# Side-chain replacements in an antibody Fv against a gramicidin synthase carrier domain

A largely helical surface that mixes acidic, basic and amide side chains with a few aliphatic ones poses a chemical problem: a binder must cover the nonpolar patches while compensating polar groups for the water it displaces. Here that surface belonged to the carrier domain of linear gramicidin synthase subunit A from Brevibacillus parabrevis.

Target sequence: APTDELEQQLAQVWSHVLGIPQMGIDDHFLERGGDSIKVMQLIHQLKNIGLSLRYDQLFTHPTIRQLKRLLTEQK

Starting Fv: VH: QVQLVQSGAEVKKPGASVKVSCKASGYNINRGSLHWVRQAPGQGLEWMGWILPGLGLTNYAQKVQGRVTMTADTSTSTAYMDLRSLRSDDTAVYYCARSSVRRGLDVWGQGTTVTVSS VL: DIVMTQTPLSLSVTPGQPASISCKSSQSVVDSNGDNLLYWYLQKPGQPPQLLIYEASNRASGVPDRFSGSGSGTDFTLKISRVEAEDVGIYYCMQRRKLPATFGQGTKVEIK

A model of the two together, with the target as the first chain:
């Protein structure tokens, strides 16, 4: 389950885009109803909280845990 | 340079509401999260919650849940914290602070003193 | 909630002498990436808190190298190698491993 600040922020954004009430940090976005349109929405929404991602990075890091690692390493 | 400038001091009676503003300059407030932290006289720091201004998503500390509303106006780069049903133990300096992915709460506003007394 | 306990709560230090502040958390503050989500702040008299150390051991921009942080898991230390007059204030540790983010009680550092 998401516990720290960044995990909870990412989980809220995921839940917002996917229209689901809960998102675990190891849940795969495609398995929870994600598609290419929702990926673009997610990238847009992440940019709105200051997190820049390429389309391919989201597919190679499809869980909150993996994405958090990518984002913390970038800066 | 990045700055957060808060509204001026407020004196309120129990049961009233207060709305504190926090205007950002030097960065886009809709990027990242903004936190509110308060400090009662002679006491330590108490986290109140955060807002993601670009999305309007919030997370409130349980102690203030139901009494606080955090909002933002991204067009004016200003965040707001509205605390209702004030009690004397809400007397504190209220800070807004920017949160960074790595550095935590790295830029703080100057603080807004709210005094609640009968 | 994760409780943060600082010791001592007050220090009186002769200028040029070292100071050391301990912060202990009731639970591990290590995140899923192995990072310690532990932060040190200085609140100088009449000022808002300012960030000194992030993720246990990294100095924030502009922070003098006489400040250093160490520790992991639940036990953390802030050291000031030579206390100067401008270092007077209240030092807080903070964790954001688990919401609500919580602060220690503060350690007041003053000059003798």
């Amino acid at each position: 389950a998401p516990t720290d600040e960044l995990e909870q922020q990412l989980a809220q954004v995921w839940s917002h885009v996917l229209g689901i009430p809960q998102m675990g940090i190891d849940d795969h976005f495609l398995e929870r109803g994600g598609d290419s349109i929702k990926v673009m929405q997610l990238i847009h929404q992440l940019k709105n909280i200051g997190l820049s991602l390429r389309y391919d990075q989201l597919f190679t890091h499809p869980t909150i845990r993996q994405l958090k690692r990518l984002l913390t390493e970038q800066k | 340079q990045v700055q957060l400038v808060q509204s001026g001091a407020e004196v309120k009676k129990p049961g009233a509401s207060v709305k504190v503003s926090c205007k950002a300059s030097g960065y886009n407030i809709n990027r990242g999260s903004l936190h509110w932290v308060r400090q009662a006289p002679g006491q330590g720091l108490e986290w109140m919650g955060w807002i993601l201004p670009g999305l309007g998503l919030t997370n409130y500390a349980q102690k203030v849940q139901g009494r606080v509303t955090m909002t933002a106006d991204t067009s004016t780069s200003t965040a707001y914290m509205d605390l209702r049903s004030l009690r004397s133990d809400d007397t504190a300096v209220y800070y807004c602070a920017r949160s960074s992915v790595r550095r935590g709460l790295d830029v703080w506003g100057q603080g807004t003193t709210v005094t609640v007394s009968s | 909630d994760i409780v943060m306990t600082q010791t001592p709560l007050s220090l009186s230090v002769t200028p040029g002498q070292p100071a050391s502040i301990s912060c202990k958390s009731s639970q591990s503050v290590v995140d899923s990436n192995g990072d310690n989500l532990l932060y040190w702040y200085l609140q100088k008299p009449g000022q808002p808190p300012q960030l000194l150390i992030y993720e246990a051991s990294n100095r924030a921009s502009g922070v003098p190298d006489r400040f250093s942080g160490s520790g992991s898991g639940t036990d953390f230390t802030l050291k000031i190698s030579r206390v100067e007059a401008e270092d007077v204030g209240i030092y807080y540790c903070m964790q954001r491993r688990k919401l609500p983010a919580t602060f220690g009680q503060g350690t007041k550092v003053e000059i003798k």

All structures and binding outcomes were computed, and none was tested by experiment. Numbering is sequential along each chain. The prefixes H: and L: mark the binder's heavy and light chains, and unprefixed residues belong to the target.

## Trial 1. L:L99M

The prediction for L:L99M, in CDR-L3, was a large gain in binding. Leucine had made a backbone hydrogen bond with Thr3 and rested against Gln8. Methionine kept both contacts and also reached Asp4 and Glu5, suggesting that a longer, unbranched chain fitted this stretch better. Although hydrogen bonds from H:Asn59 to Gln8 and L:Ser32 to Glu7 disappeared, the replacement was carried forward.

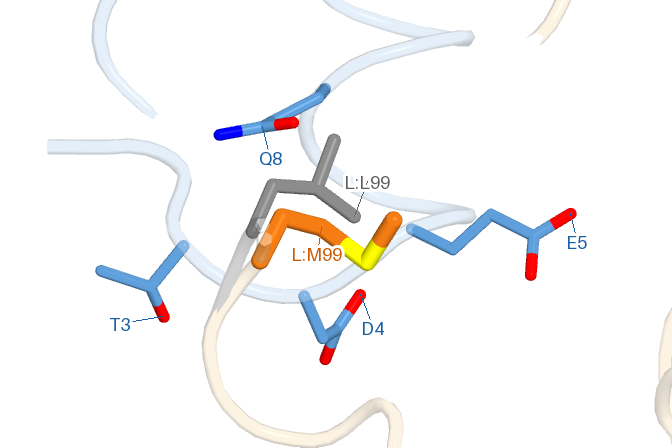
L:L99M beside Thr3, Asp4, Glu5 and Gln8, with the old side chain gray, the new one orange and target residues blue. Dashes in these pictures mark polar contacts in a single prediction; the description keeps to bonds found in a majority of the models.

## Trial 2. H:L57F and L:K98Q

The binder with H:L57F and L:K98Q was predicted to roughly match the best design so far. In CDR-H2, phenylalanine preserved leucine's packing against Val13 and Gln12 and extended to His16. In CDR-L3, glutamine, like lysine, only grazed Thr3. Neither replacement was kept.

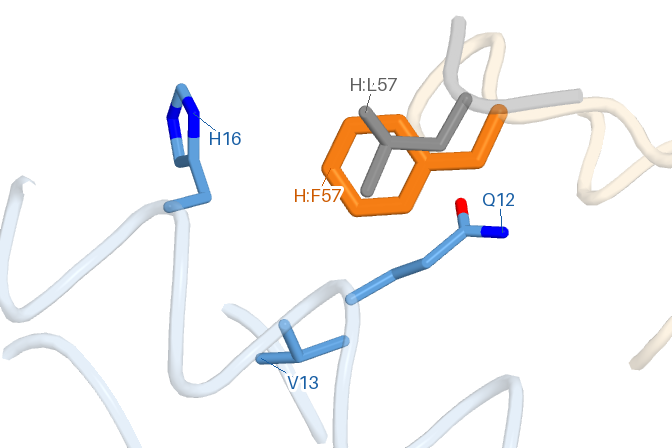
H:L57F with Gln12, Val13 and His16.

## Trial 3. H:L57F

Between the best design so far and the H:L57F variant, neither emerged as the better predicted binder. The ring again reached His16, while H:Arg102 lost contact with Thr72. Wider aromatic coverage alone apparently offered no net benefit, and leucine stayed.

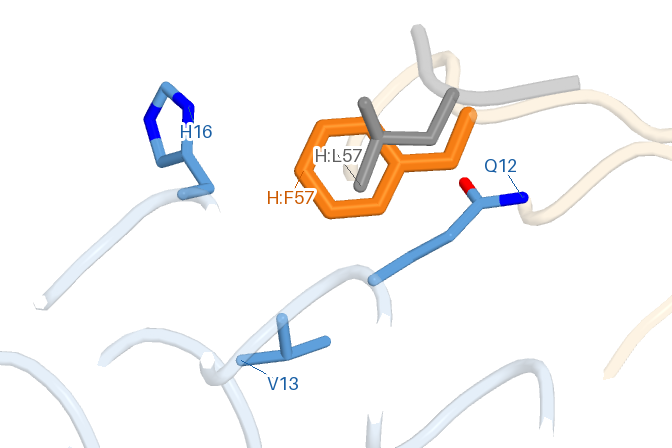
H:L57F beside Gln12, Val13 and His16.

## Trial 4. H:R31I and L:N33D

Where H:R31I and L:N33D were made, modelled affinity was essentially preserved. In CDR-H1, isoleucine settled against Gly50, which arginine had only brushed. In CDR-L1, aspartate formed a salt bridge with Arg69 but lacked asparagine's hydrogen bond to Thr72, possibly an even exchange. The pair was set aside.

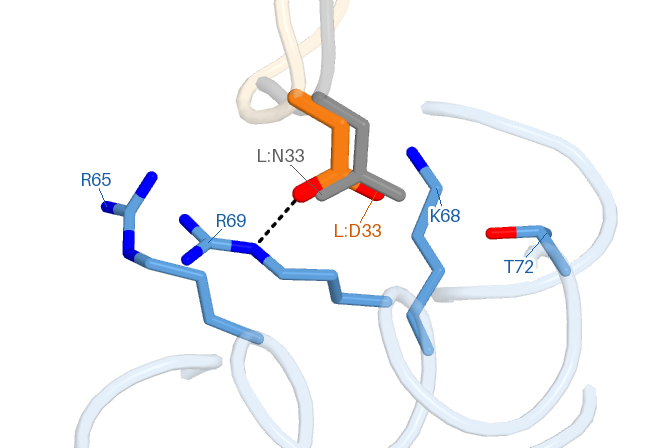
L:N33D with Arg65, Lys68, Arg69 and Thr72.

## Trial 5. H:S33T and L:N33D

Together, H:S33T and L:N33D made the Fv a worse predicted binder. H:Ser33, in CDR-H1, had hydrogen-bonded to both Glu5 and Gln9. Threonine held only Gln9, perhaps because its methyl group reoriented the hydroxyl. This time L:Asp33 reproduced asparagine's contacts without a salt bridge. The lost Glu5 bond was a plausible cause, though not isolated, and both replacements were dropped.

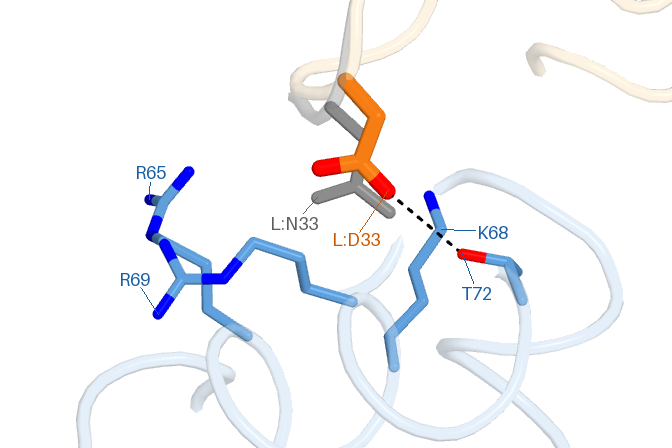
L:N33D beside Arg65, Lys68, Arg69 and Thr72.

## Trial 6. H:V101P and L:R97H

The combination of H:V101P and L:R97H was unfavorable for predicted binding. In CDR-H3, proline touched Leu71 in place of valine's Leu51 and Thr72, and neighboring H:Arg102 also lost Thr72. In CDR-L3, histidine kept arginine's backbone pairing with Asp4 and bonded to Thr3 through the backbone. Proline may have constrained its loop, but either replacement could have contributed, and neither was retained.

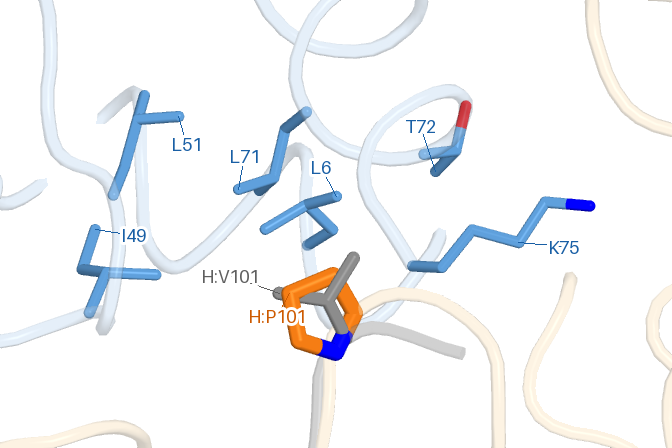
H:V101P with Leu51, Leu71, Thr72 and nearby target residues.

## Trial 7. H:S33Y and L:M99R

The computed result for H:S33Y with L:M99R was a large loss of binding. The complex could not be modelled reliably, so no new contacts could explain it. Both original residues had contacted Glu5, and a bulky ring or a long charged chain may not have fitted there. The variant was discarded.

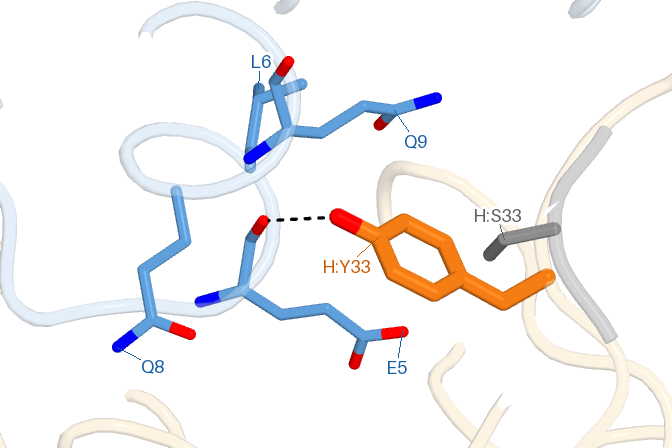
H:S33Y with Glu5, Leu6, Gln8 and Gln9.

## Trial 8. H:V101P and H:R102L

The binder with H:V101P and H:R102L was predicted to underperform the best design so far. Proline retained Leu51 and leucine retained Lys75, but both CDR-H3 positions lost Thr72, and H:Ser33 lost its bond to Glu5. A new salt bridge from L:Glu55 to Lys75 apparently did not compensate. Neither replacement advanced.

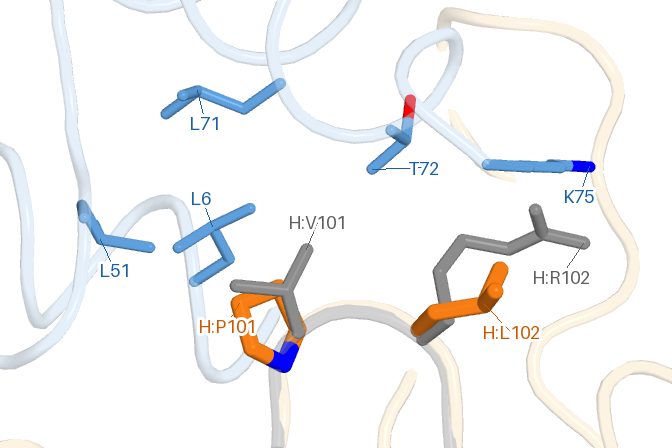
H:V101P and H:R102L with Leu6, Leu51, Leu71, Thr72 and Lys75.

## Trial 9. H:S33Q

Of the H:S33Q variant and the best design so far, the latter was the slightly better predicted binder. Glutamine lay against Gln9 and bonded to the Ile49 backbone, giving up serine's hydrogen bonds to Glu5 and Gln9. New bonds from H:Arg31 to the Lys47 and Asn48 backbone may have softened the loss. Serine was retained.

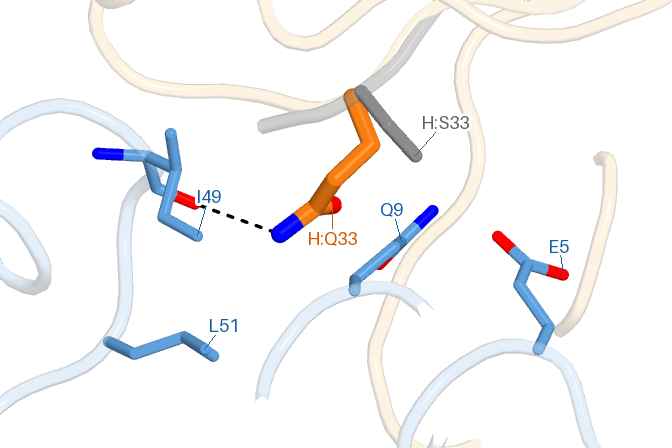
H:S33Q with Glu5, Gln9, Ile49 and Leu51.

## Trial 10. H:L57F and L:S32T

With H:L57F and L:S32T in place, predicted affinity climbed. Phenylalanine again added His16. In CDR-L1, where serine had made only glancing contacts, threonine packed against Arg65 and hydrogen-bonded to Lys68, as suits a residue bearing both a methyl and a hydroxyl. Since H:L57F alone had been neutral, the gain probably came from threonine, alone or in concert with the ring. Both were carried forward.

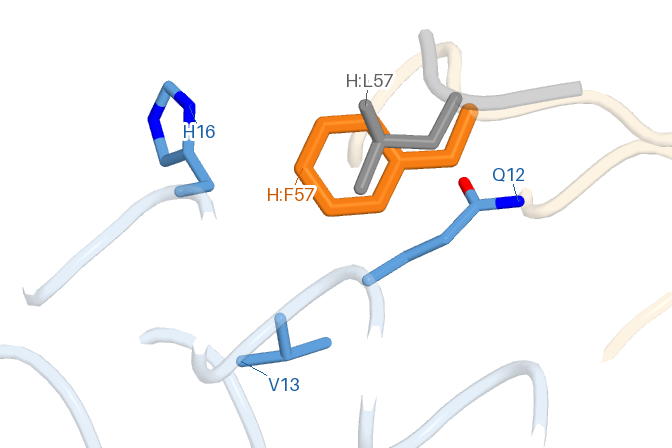
H:L57F near Gln12, Val13 and His16.

## Trial 11. H:W50G and H:G54H

The CDR-H2 replacements H:W50G and H:G54H made the Fv bind worse in the model. Glycine left nothing where tryptophan had covered Gln9. Histidine, at a position that had scarcely reached Asn48, bonded to Gln45 and packed against Asn48 and Ile49, but H:Leu55 lost those same packing partners. The pair may thus have removed a useful ring while largely redistributing other contacts. It was not kept.

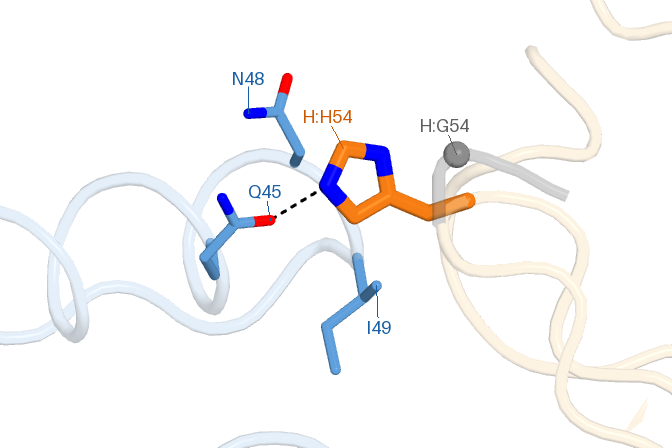
H:G54H with Gln45, Asn48 and Ile49.

## Trial 12. H:R31K and L:M99L

Pairing H:R31K with L:M99L was strongly unfavorable for computed binding. Lysine lay against Gly50 as arginine had. Leucine, however, kept only Gln8, losing methionine's packing with Asp4 and Glu5 and its backbone bond to Thr3. L:Arg97 also lost its Thr3 bond. The contacts pointed toward the light-chain reversion, and the pair was rejected.

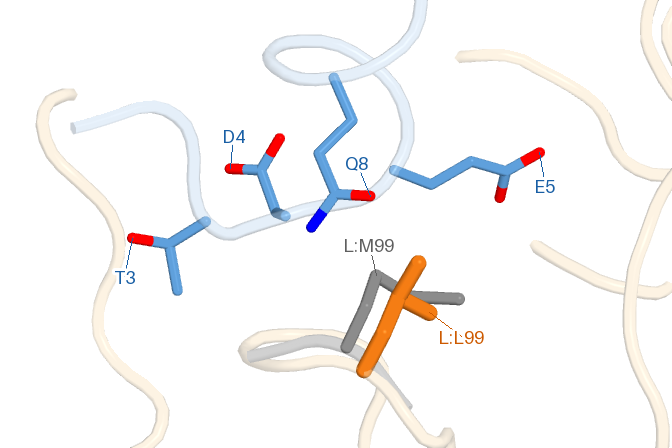
L:M99L with Thr3, Asp4, Glu5 and Gln8.

## Trial 13. L:M99L

The prediction for L:M99L alone was a large loss of binding. Leucine again contacted only Gln8, and restored hydrogen bonds elsewhere, to Glu7 and Gln8, apparently could not make up for this. The reversion therefore sufficed to explain the preceding result, and methionine stayed.

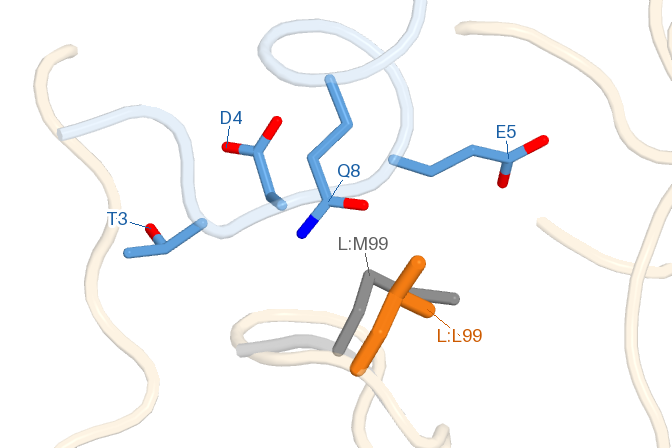
L:M99L beside Thr3, Asp4, Glu5 and Gln8.

## Trial 14. H:R31K and L:K98I

The binder with H:R31K and L:K98I was predicted to outbind the best design so far. H:Lys31 kept the Gly50 contact, L:Ile98 skimmed Thr3 just as lysine had, and H:Leu55 lost Asn48. These contacts did not explain the gain or single out either replacement. Both were carried forward.

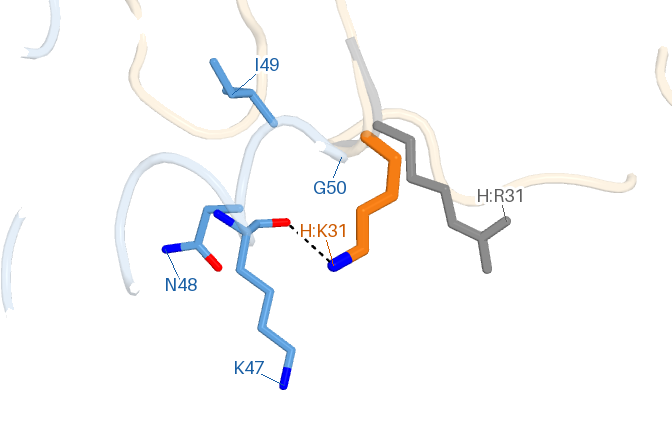
H:R31K with Lys47, Asn48, Ile49 and Gly50.

## Trial 15. H:T58Q

Between the H:T58Q variant and the best design so far, the better predicted binder was the existing design. This CDR-H2 position lost its backbone hydrogen bond to Gln12, while H:Val101 and L:Asn33 lost contacts with Thr72. The β-branched threonine may have held the backbone in a suitable geometry, and it was retained.

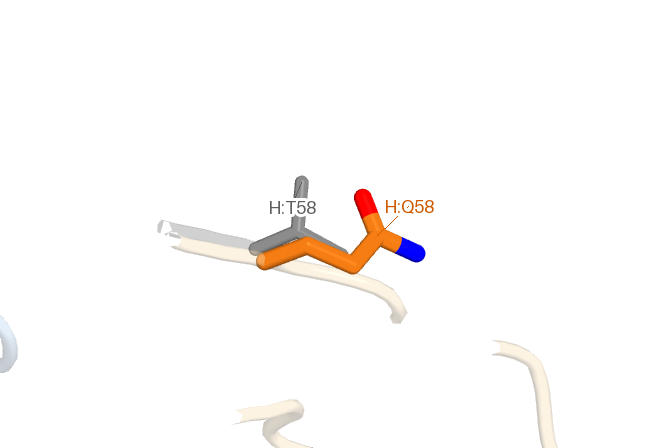
H:T58Q, with no target residue near enough to be drawn.

## Trial 16. H:V101I and L:I98Q

Where H:V101I and L:I98Q were made, predicted affinity rose slightly. The longer H:Ile101 lay against Lys75 instead of Thr72, while L:Gln98 remained at the fringe of Thr3. Elsewhere, L:Asn33 lost its bond to Thr72. The contacts gave no clear reason for the small gain, and neither replacement was tested alone. Both were kept.

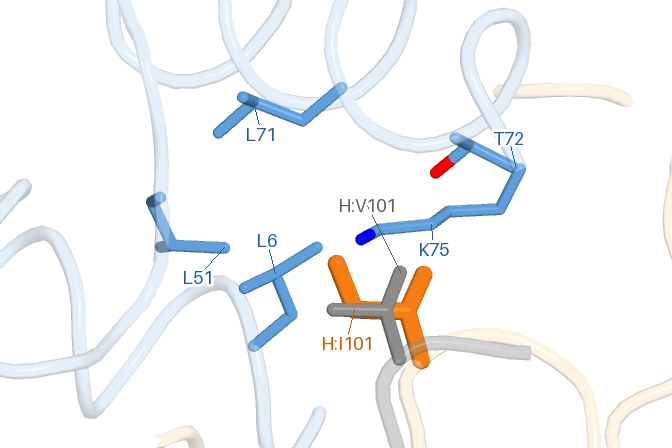
H:V101I with Leu6, Leu51, Leu71, Thr72 and Lys75.

## Final design and target preferences

The best design overall carried H:R31K, H:L57F, H:V101I, L:S32T, L:K98Q and L:L99M. It was predicted to bind far better than the starting Fv, through a confidently modelled interface.

Final Fv: VH: QVQLVQSGAEVKKPGASVKVSCKASGYNINKGSLHWVRQAPGQGLEWMGWILPGLGFTNYAQKVQGRVTMTADTSTSTAYMDLRSLRSDDTAVYYCARSSIRRGLDVWGQGTTVTVSS VL: DIVMTQTPLSLSVTPGQPASISCKSSQSVVDTNGDNLLYWYLQKPGQPPQLLIYEASNRASGVPDRFSGSGSGTDFTLKISRVEAEDVGIYYCMQRRQMPATFGQGTKVEIK

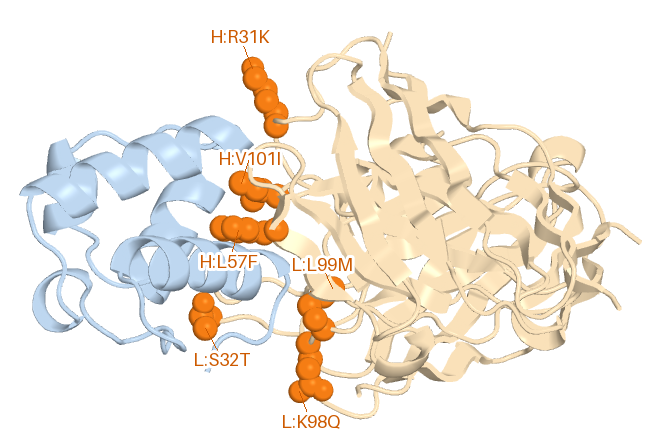
The final complex, with the target pale blue, the binder pale orange and side chains that differ from the start as orange spheres.

The predictions most clearly favored a flexible methionine at L:99, lying along Asp4, Glu5 and Gln8 with its backbone bonded to Thr3. They also favored a small hydroxyl side chain at H:33, bridging Glu5 and Gln9. H:His35, H:Ser99 and L:Arg96 completed the polar network around Glu5, although they were never varied.

Around this core, the favored designs had threonine at L:32 against Arg65 and Lys68, threonine at H:58 beside Gln12, and nonpolar cover from H:Trp50, H:Leu52 and H:Leu55 over Gln9 and Ile49. Valine or isoleucine at H:101, together with H:Arg102, engaged Thr72 and Lys75. Position H:57 accepted leucine or phenylalanine, and H:31 and L:98 tolerated several chemistries.

The predictions disfavored leucine at L:99 and glutamine at H:58 or, slightly, at H:33. With less certainty, because these came only in pairs, they also argued against threonine or tyrosine at H:33, arginine at L:99, proline at H:101 and removal of the H:Trp50 ring.